Engineer: The target is a cell division protein from Streptomyces, possibly just one domain of it: MPRIPRAEHPPVATGPEVADQAQGLITGDTPLVRTVPVRLRYDPGTAPETVRFGFPDDVEWAFPRTLLETGLRTPARGGDIGVWPCGRVQTVVEFHTADGVQVVQFDTTTLTRFLRHTYAAGAPIPAH

The starting design is an 85-residue minibinder: MSKKELIRKLVEEGGEGFRALARAVRNGEVTLSEIADVLLEIFPSLDELEDFFEDVLDEFPPDDPDYIIVQAMKLKTFYEFRRRQ

A model of the two together, with the target as the first chain:
Amino acid sequence: MPRIPRAEHPPVATGPEVADQAQGLITGDTPLVRTVPVRLRYDPGTAPETVRFGFPDDVEWAFPRTLLETGLRTPARGGDIGVWPCGRVQTVVEFHTADGVQVVQFDTTTLTRFLRHTYAAGAPIPAH
Amino acid sequence: MSKKELIRKLVEEGGEGFRALARAVRNGEVTLSEIADVLLEIFPSLDELEDFFEDVLDEFPPDDPDYIIVQAMKLKTFYEFRRRQ
């Protein structure tokens, strides 16, 4: 999986970063079934419209938060990322690479909790 | 009995059948694709598949080593359903 460089633009404003953790189920093209830890990140100060999924060995995927939100309700594709509900309680994220498609299943509640955290972190502070 | 007929029989046995399927997957005797093919013949809709897997997975504690194999069967079946549409 290609490495995505971190953004080099300075943050416009500081807000609380979100760093949640999930377990992703991977089956790949083999009968081996395993789970991997995935870090779910969101930085409203540098990239307020973007979520990041961090995998072992410094592999990171960045994609629109709206794609994740839409894909939790109905199948959605944006560029190299697909997101779709796998029944009522799991969600699949597809990562399309030159070598094929990496398919990872997450508990939906973990992803909705992450999204809720991201909206709380990016919410405007009332003027009063 | 063909492999397909055996898989169908085990699917119809519910949780006990899925323990045998998980063992067969672990041993390389049956693939996730072969199981998904049978499930897609039995259940023509995602709602029926979801209801079915909900019932099956209730028989597997999350710390059971078979639990993630049955979850992988669900993932493969849903993936194949969507890919064929």

Where do they meet?

Analyst: On a target surface made of strands, including L25, V33, W84, C86, Q90 and Q105, and loops, including P75, G87 and R88. The binder's fifth helix, carrying positions 68 to 82, lies against the strands. Its fourth helix presents E50, D51 and E54 to target R88. All structures and outcomes here are computed predictions, with no experimental measurements behind them.

Engineer: The first trial mutates the binder with Q71E/K74I. What happens?

Analyst: Predicted affinity is far lower than for the starting design. Binder Q71 originally hydrogen-bonds to target Q105, while K74 rests on target C86 and hydrogen-bonds to Q90. The pair adds a negative charge and removes a positive one, and the binder can no longer be placed reliably. This trial cannot separate the two effects.

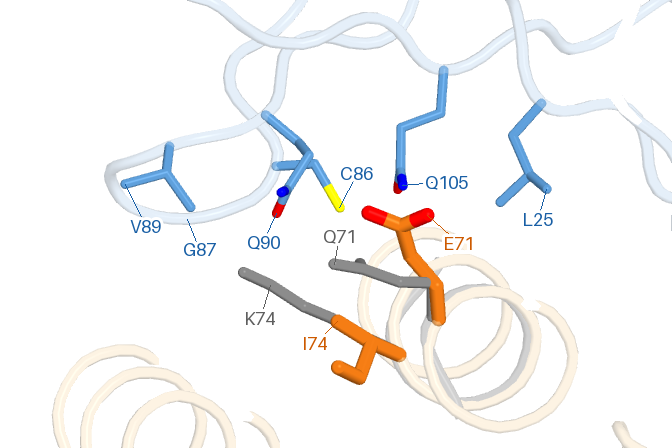
Q71E/K74I overlaid on the earlier pose near target C86, Q90 and Q105, with old side chains gray, new ones orange and target residues blue. Throughout, dashed lines are the polar contacts of just the one model drawn; a bond that most other predictions lack is treated as absent in the text.

Engineer: What about L75G?

Analyst: By the model, it is much less likely to bind. Binder L75 sits against target Q105, and with glycine there is no dependable pose. Glycine removes the side chain and tends to loosen helices, so either effect could contribute.

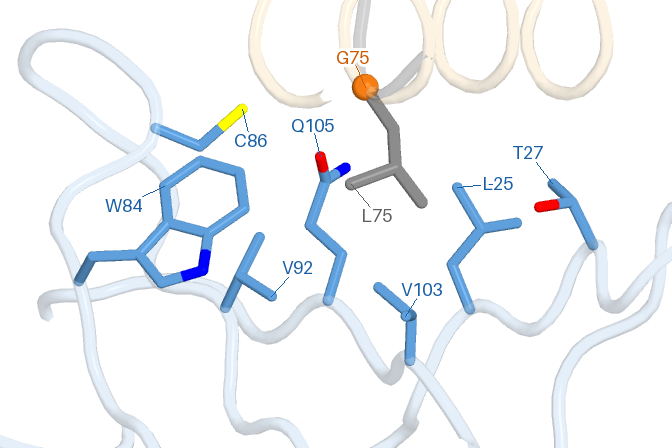
L75G overlaid on the earlier pose, with target W84, V103 and Q105.

Engineer: And Q71Y?

Analyst: Predicted affinity decreases sharply. The glutamine that hydrogen-bonds to target Q105 gives way to a large, rigid ring, and the binder's placement becomes uncertain. Tyrosine can hydrogen-bond too, so its shape may be the difficulty.

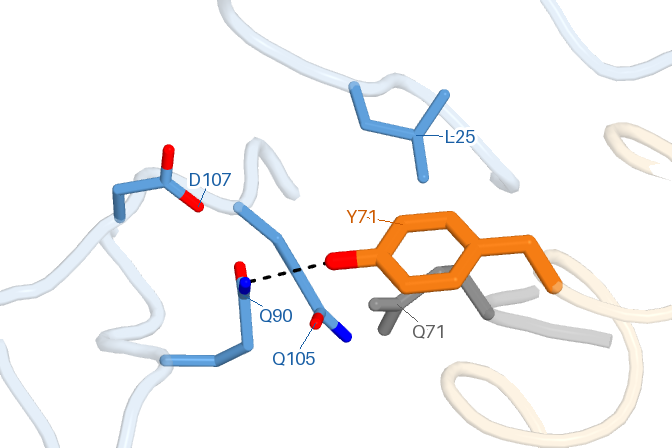
Q71Y beside target L25, Q90, Q105 and D107.

Engineer: How does L75H fare?

Analyst: Its predicted affinity is far lower. Histidine keeps some bulk where leucine meets target Q105, yet no convincing complex emerges. Together with glycine, this suggests that the position needs nonpolar bulk of a suitable shape.

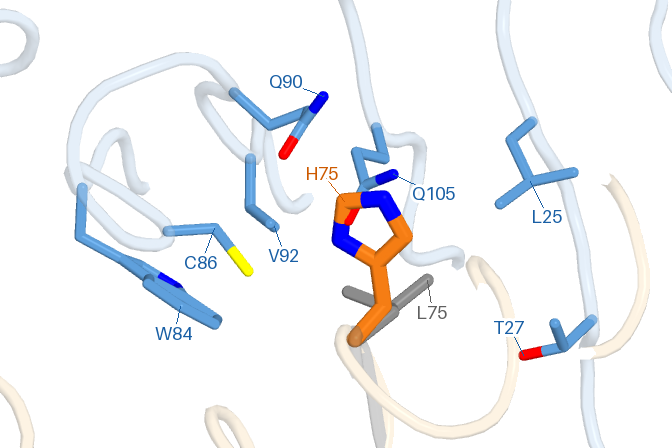
L75H superimposed on the earlier pose, near target W84, V92 and Q105.

Engineer: What does D51E do on the fourth helix?

Analyst: Predicted affinity is essentially unchanged, so the starting design stays. Binder D51 forms a salt bridge with target R88, whereas the longer glutamate finds no lasting partner, and binder E50 loses its packing and backbone hydrogen bond with that arginine. Possibly in compensation, binder K74 gains a hydrogen bond to the target's C86 backbone, and binder L75 reaches target V92.

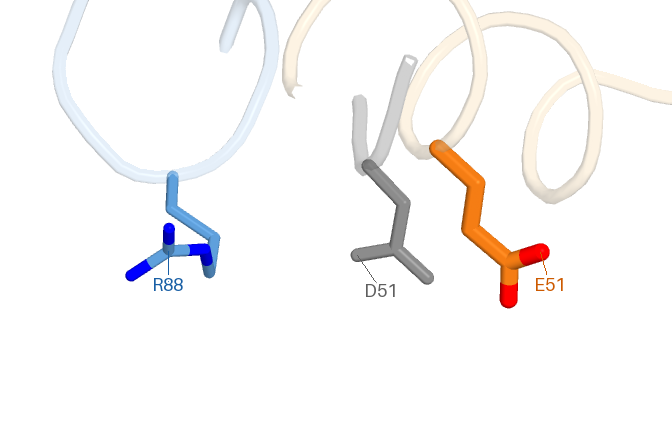
D51E with target R88.

Engineer: And K74I by itself?

Analyst: The model makes it much less likely to bind. Isoleucine cannot reproduce lysine's hydrogen bond to target Q90, and no reliable pose remains. It is also shorter and branches next to the backbone, which may suit neither the helix nor the reach toward target C86.

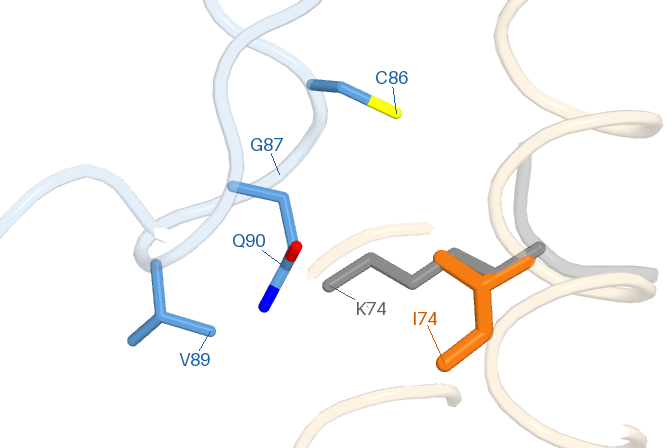
K74I near target C86, G87, V89 and Q90.

Engineer: What comes of D58E/Q71L?

Analyst: Predicted affinity increases, and this becomes the best design so far. Binder position 58, on the fourth helix, has no persistent target contact with either side chain. Position 71 trades its hydrogen bond to target Q105 for glancing contact with target L25, Q90 and Q105. Leucine may suit that partly nonpolar patch, but such light contacts explain little, and neither mutation is isolated.

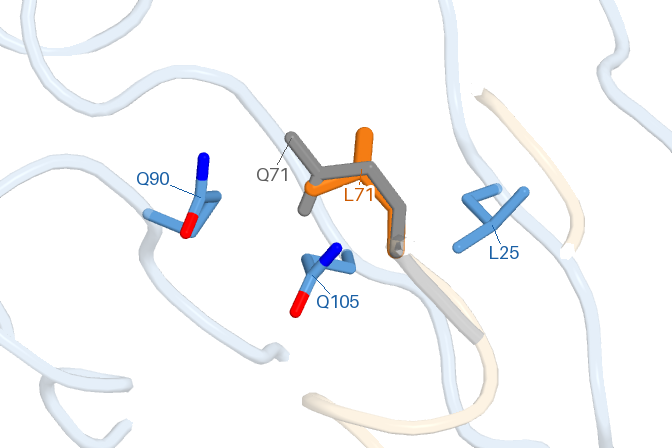
Q71L among target L25, Q90 and Q105.

Engineer: With those carried forward, what does E50Y/R82K do?

Analyst: Predicted affinity is far lower, and the pose is unresolved. Binder E50 normally lies against target G87 and R88, with both a salt bridge and a backbone hydrogen bond to the arginine. Binder R82 leans on target P75 and W84. Tyrosine removes the acid, and lysine lacks arginine's broad, flat tip; either could matter.

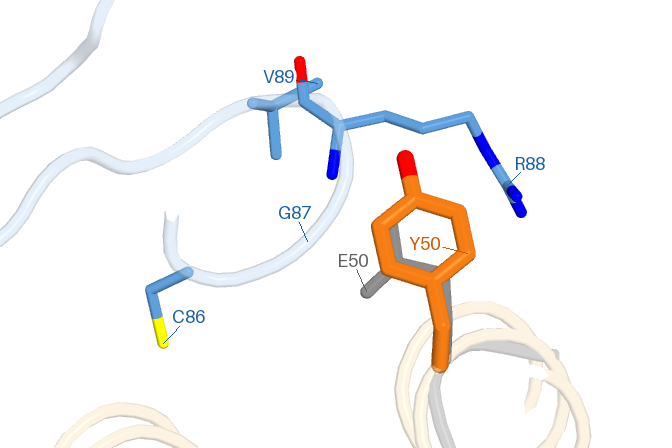
E50Y overlaid on the earlier pose, beside target C86, G87, R88 and V89.

Engineer: How about E50D/K74H?

Analyst: That variant is much less likely to bind, by the model, and has no trustworthy placement. Aspartate keeps the charge facing target R88 but shortens the reach. Histidine is shorter and stiffer than the lysine touching target C86 and Q90. Lost reach is plausible at either position.

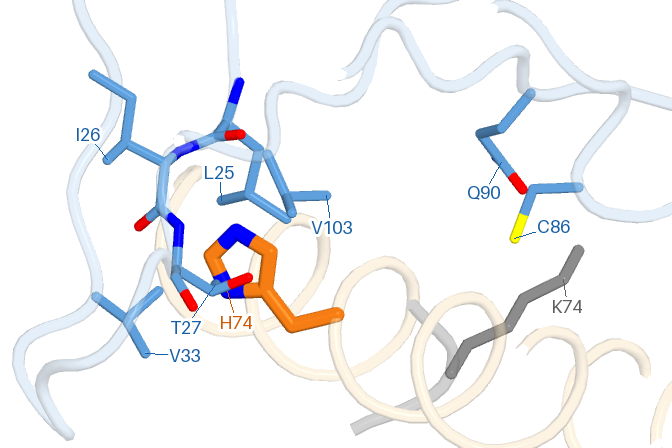
K74H laid onto the earlier pose, with target L25, C86 and Q90.

Engineer: What does K74I do now that E58 and L71 are present?

Analyst: Predicted affinity again decreases steeply. Replacing the lysine that contacts target C86 and Q90 leaves the pose uncertain in both backgrounds, so the neighbouring leucine does not rescue isoleucine.

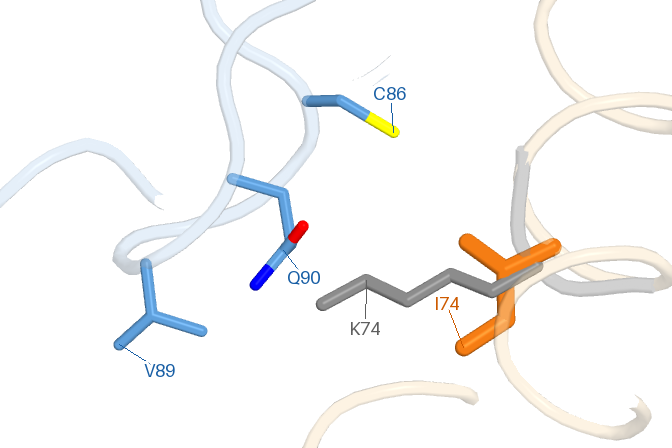
K74I alongside target C86, V89 and Q90.

Engineer: And E50R/E54K?

Analyst: It has far lower predicted affinity. Both binder glutamates form salt bridges with target R88, and the mutations put positive charges in their place. No dependable complex is predicted. Repulsion from the arginine is the natural inference, although each mutation's share is unknown.

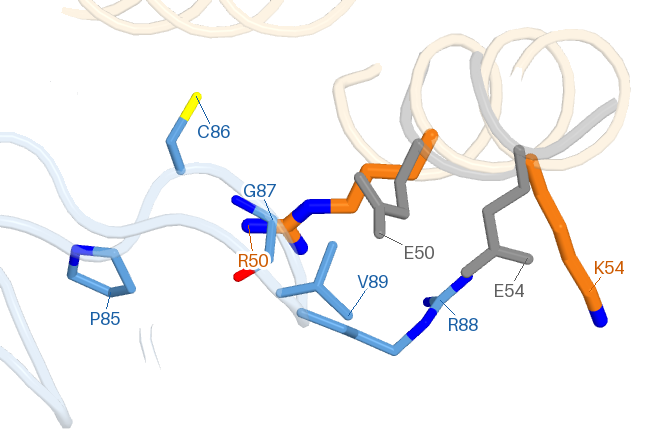
E50R/E54K superimposed on the earlier pose, near target G87, R88 and V89.

Engineer: What happens with K74M?

Analyst: Predicted affinity is higher, and the mutation is kept. Methionine packs against target Q90 in place of lysine's hydrogen bond. Binder L71 settles against target L25 and Q90, and its backbone hydrogen-bonds to target Q105. Some contacts go: binder L32 with target T27, binder Y79 with target V103, and binder E50's hydrogen bond to the target backbone. So position 74 can do without charge or a hydrogen bond. Methionine shares lysine's long, flexible, unbranched shape, which may be what isoleucine lacks.

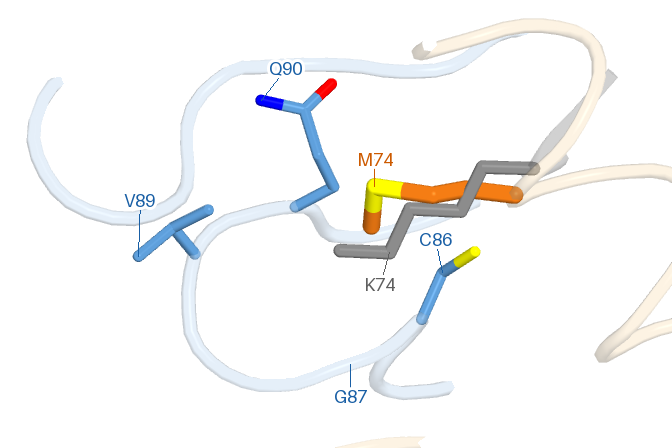
K74M next to target C86, G87, V89 and Q90.

Engineer: Building on that, what about F78M?

Analyst: By the model, binding becomes much less likely. Binder F78 covers target W84, C86 and G87, while methionine loses G87. Binder E50 also stops packing against target R88. New contacts, binder V25 with target L32 and binder M74 with target C86, do not make up for it. The flat aromatic ring probably fits this surface better than a flexible chain.

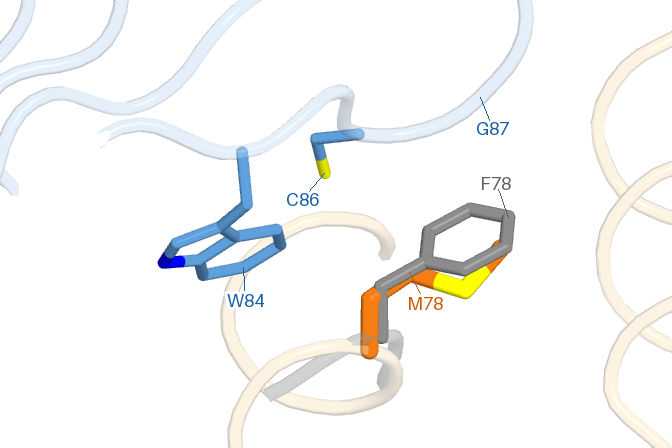
F78M with target W84, C86 and G87.

Engineer: How does I68D turn out?

Analyst: Predicted affinity increases, making this the best design so far. Aspartate touches target L25 and V33 just as isoleucine does, while binder V25, on the second helix, and I69 both gain contact with target L32. An acid is an unexpected partner for those nonpolar residues, and its own contacts do not explain the gain. A small shift in how the binder sits may contribute.

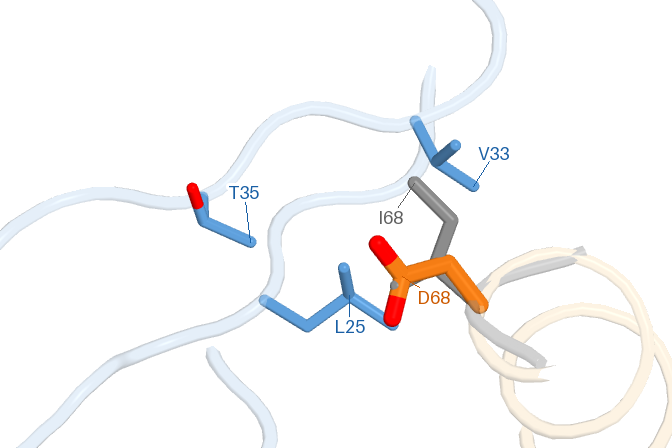
I68D near target L25, V33 and T35.

Engineer: Keeping D68, what does L32Y/D51T give?

Analyst: Lower predicted affinity. Binder L32, on the third helix, touches the target's own L32. Tyrosine instead meets target T27 and P31 and hydrogen-bonds to the proline's backbone. Binder V25 moves to target P31, and binder I69 loses target L32. Threonine at 51 reduces the salt bridge with target R88 to a hydrogen bond, though binder D47 picks up a salt bridge there. Either the rearranged packing or the lost acid could be responsible.

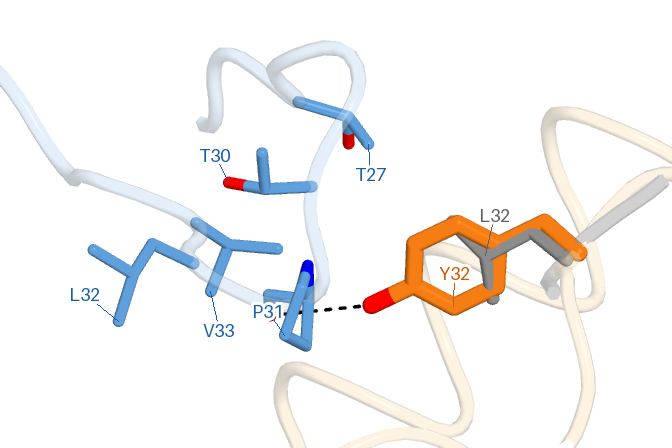
Binder mutation L32Y beside target T27, P31 and L32.

Engineer: And F78Q/Y79M?

Analyst: There is a large decrease in predicted affinity. Glutamine at 78 touches target C86 and hydrogen-bonds to its backbone, but gives up target W84 and G87. Methionine at 79 keeps tyrosine's contact with target W84 and adds Q105. Binder L71 loses its hydrogen bond, and binder A72 and L75 come away from target T27 and W84, respectively. This fits a need for the ring at 78, though Y79M may contribute.

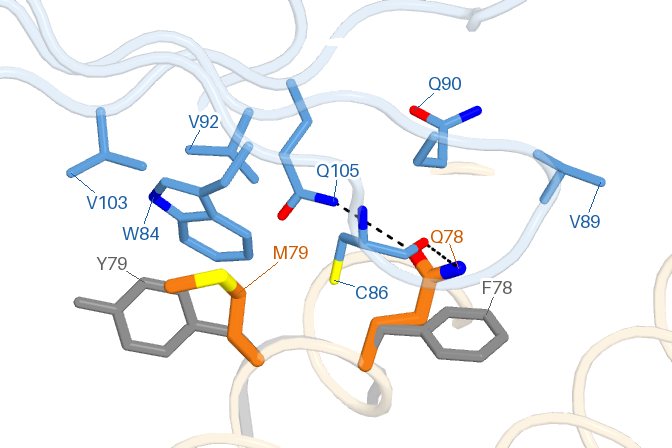
F78Q/Y79M near target W84, C86 and Q105, with the old binder laid onto the new pose.

Engineer: What does L71A do?

Analyst: It makes the design less likely to bind, by the model. Alanine keeps the backbone hydrogen bond to target Q105 but loses leucine's packing against target L25 and Q90. Binder Y67 gains a hydrogen bond to target Q90, while binder D68 loses target L25 and binder V25 loses target L32. Leucine's side chain therefore appears to fill useful space.

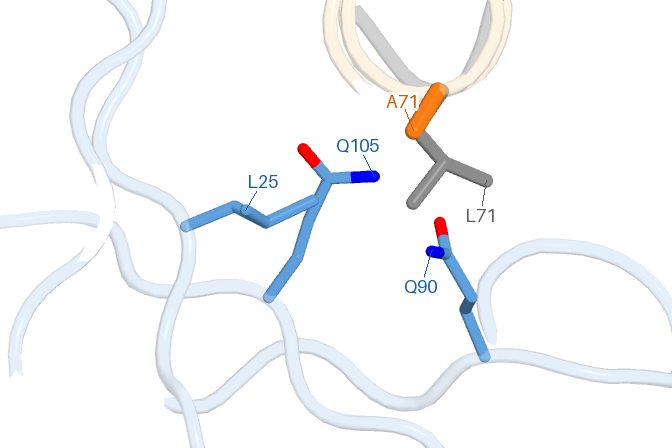
L71A among target L25, Q90 and Q105.

Engineer: Which design is best overall?

Analyst: The one carrying D58E/I68D/Q71L/K74M. Its predicted affinity is far higher than the starting design's, and its interface is modelled with confidence. Its sequence is: MSKKELIRKLVEEGGEGFRALARAVRNGEVTLSEIADVLLEIFPSLDELEDFFEDVLEEFPPDDPDYDIVLAMMLKTFYEFRRRQ

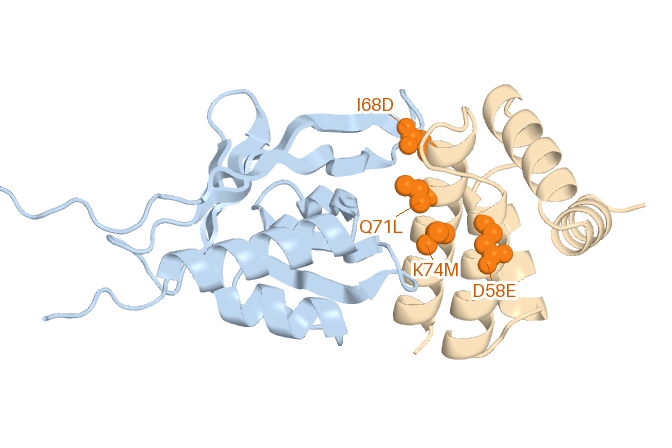
The final complex, with the target pale blue, the binder pale orange and side chains that differ from the start as orange spheres.

Engineer: So what does this target want from a binder?

Analyst: The predictions favor a largely nonpolar helix face against the strands. That means leucine at binder position 71 for target L25 and Q90, and a long, unbranched methionine at 74 for target C86 and Q90. Leucine at 75 meets target W84, V103 and Q105, and phenylalanine at 78 covers target W84, C86 and G87. Aspartate is preferred to isoleucine at 68, for unclear reasons. Binder Y79 and R82 also rest on target W84, though neither is changed alone.

Beside that face, the predictions favor acids around target R88, with glutamates at binder positions 50 and 54 and either acid at 51. They disfavor reversing the charges at 50 and 54 together, tyrosine or alanine at 71, isoleucine at 74, glycine or histidine at 75, and giving up the aromatic ring at 78.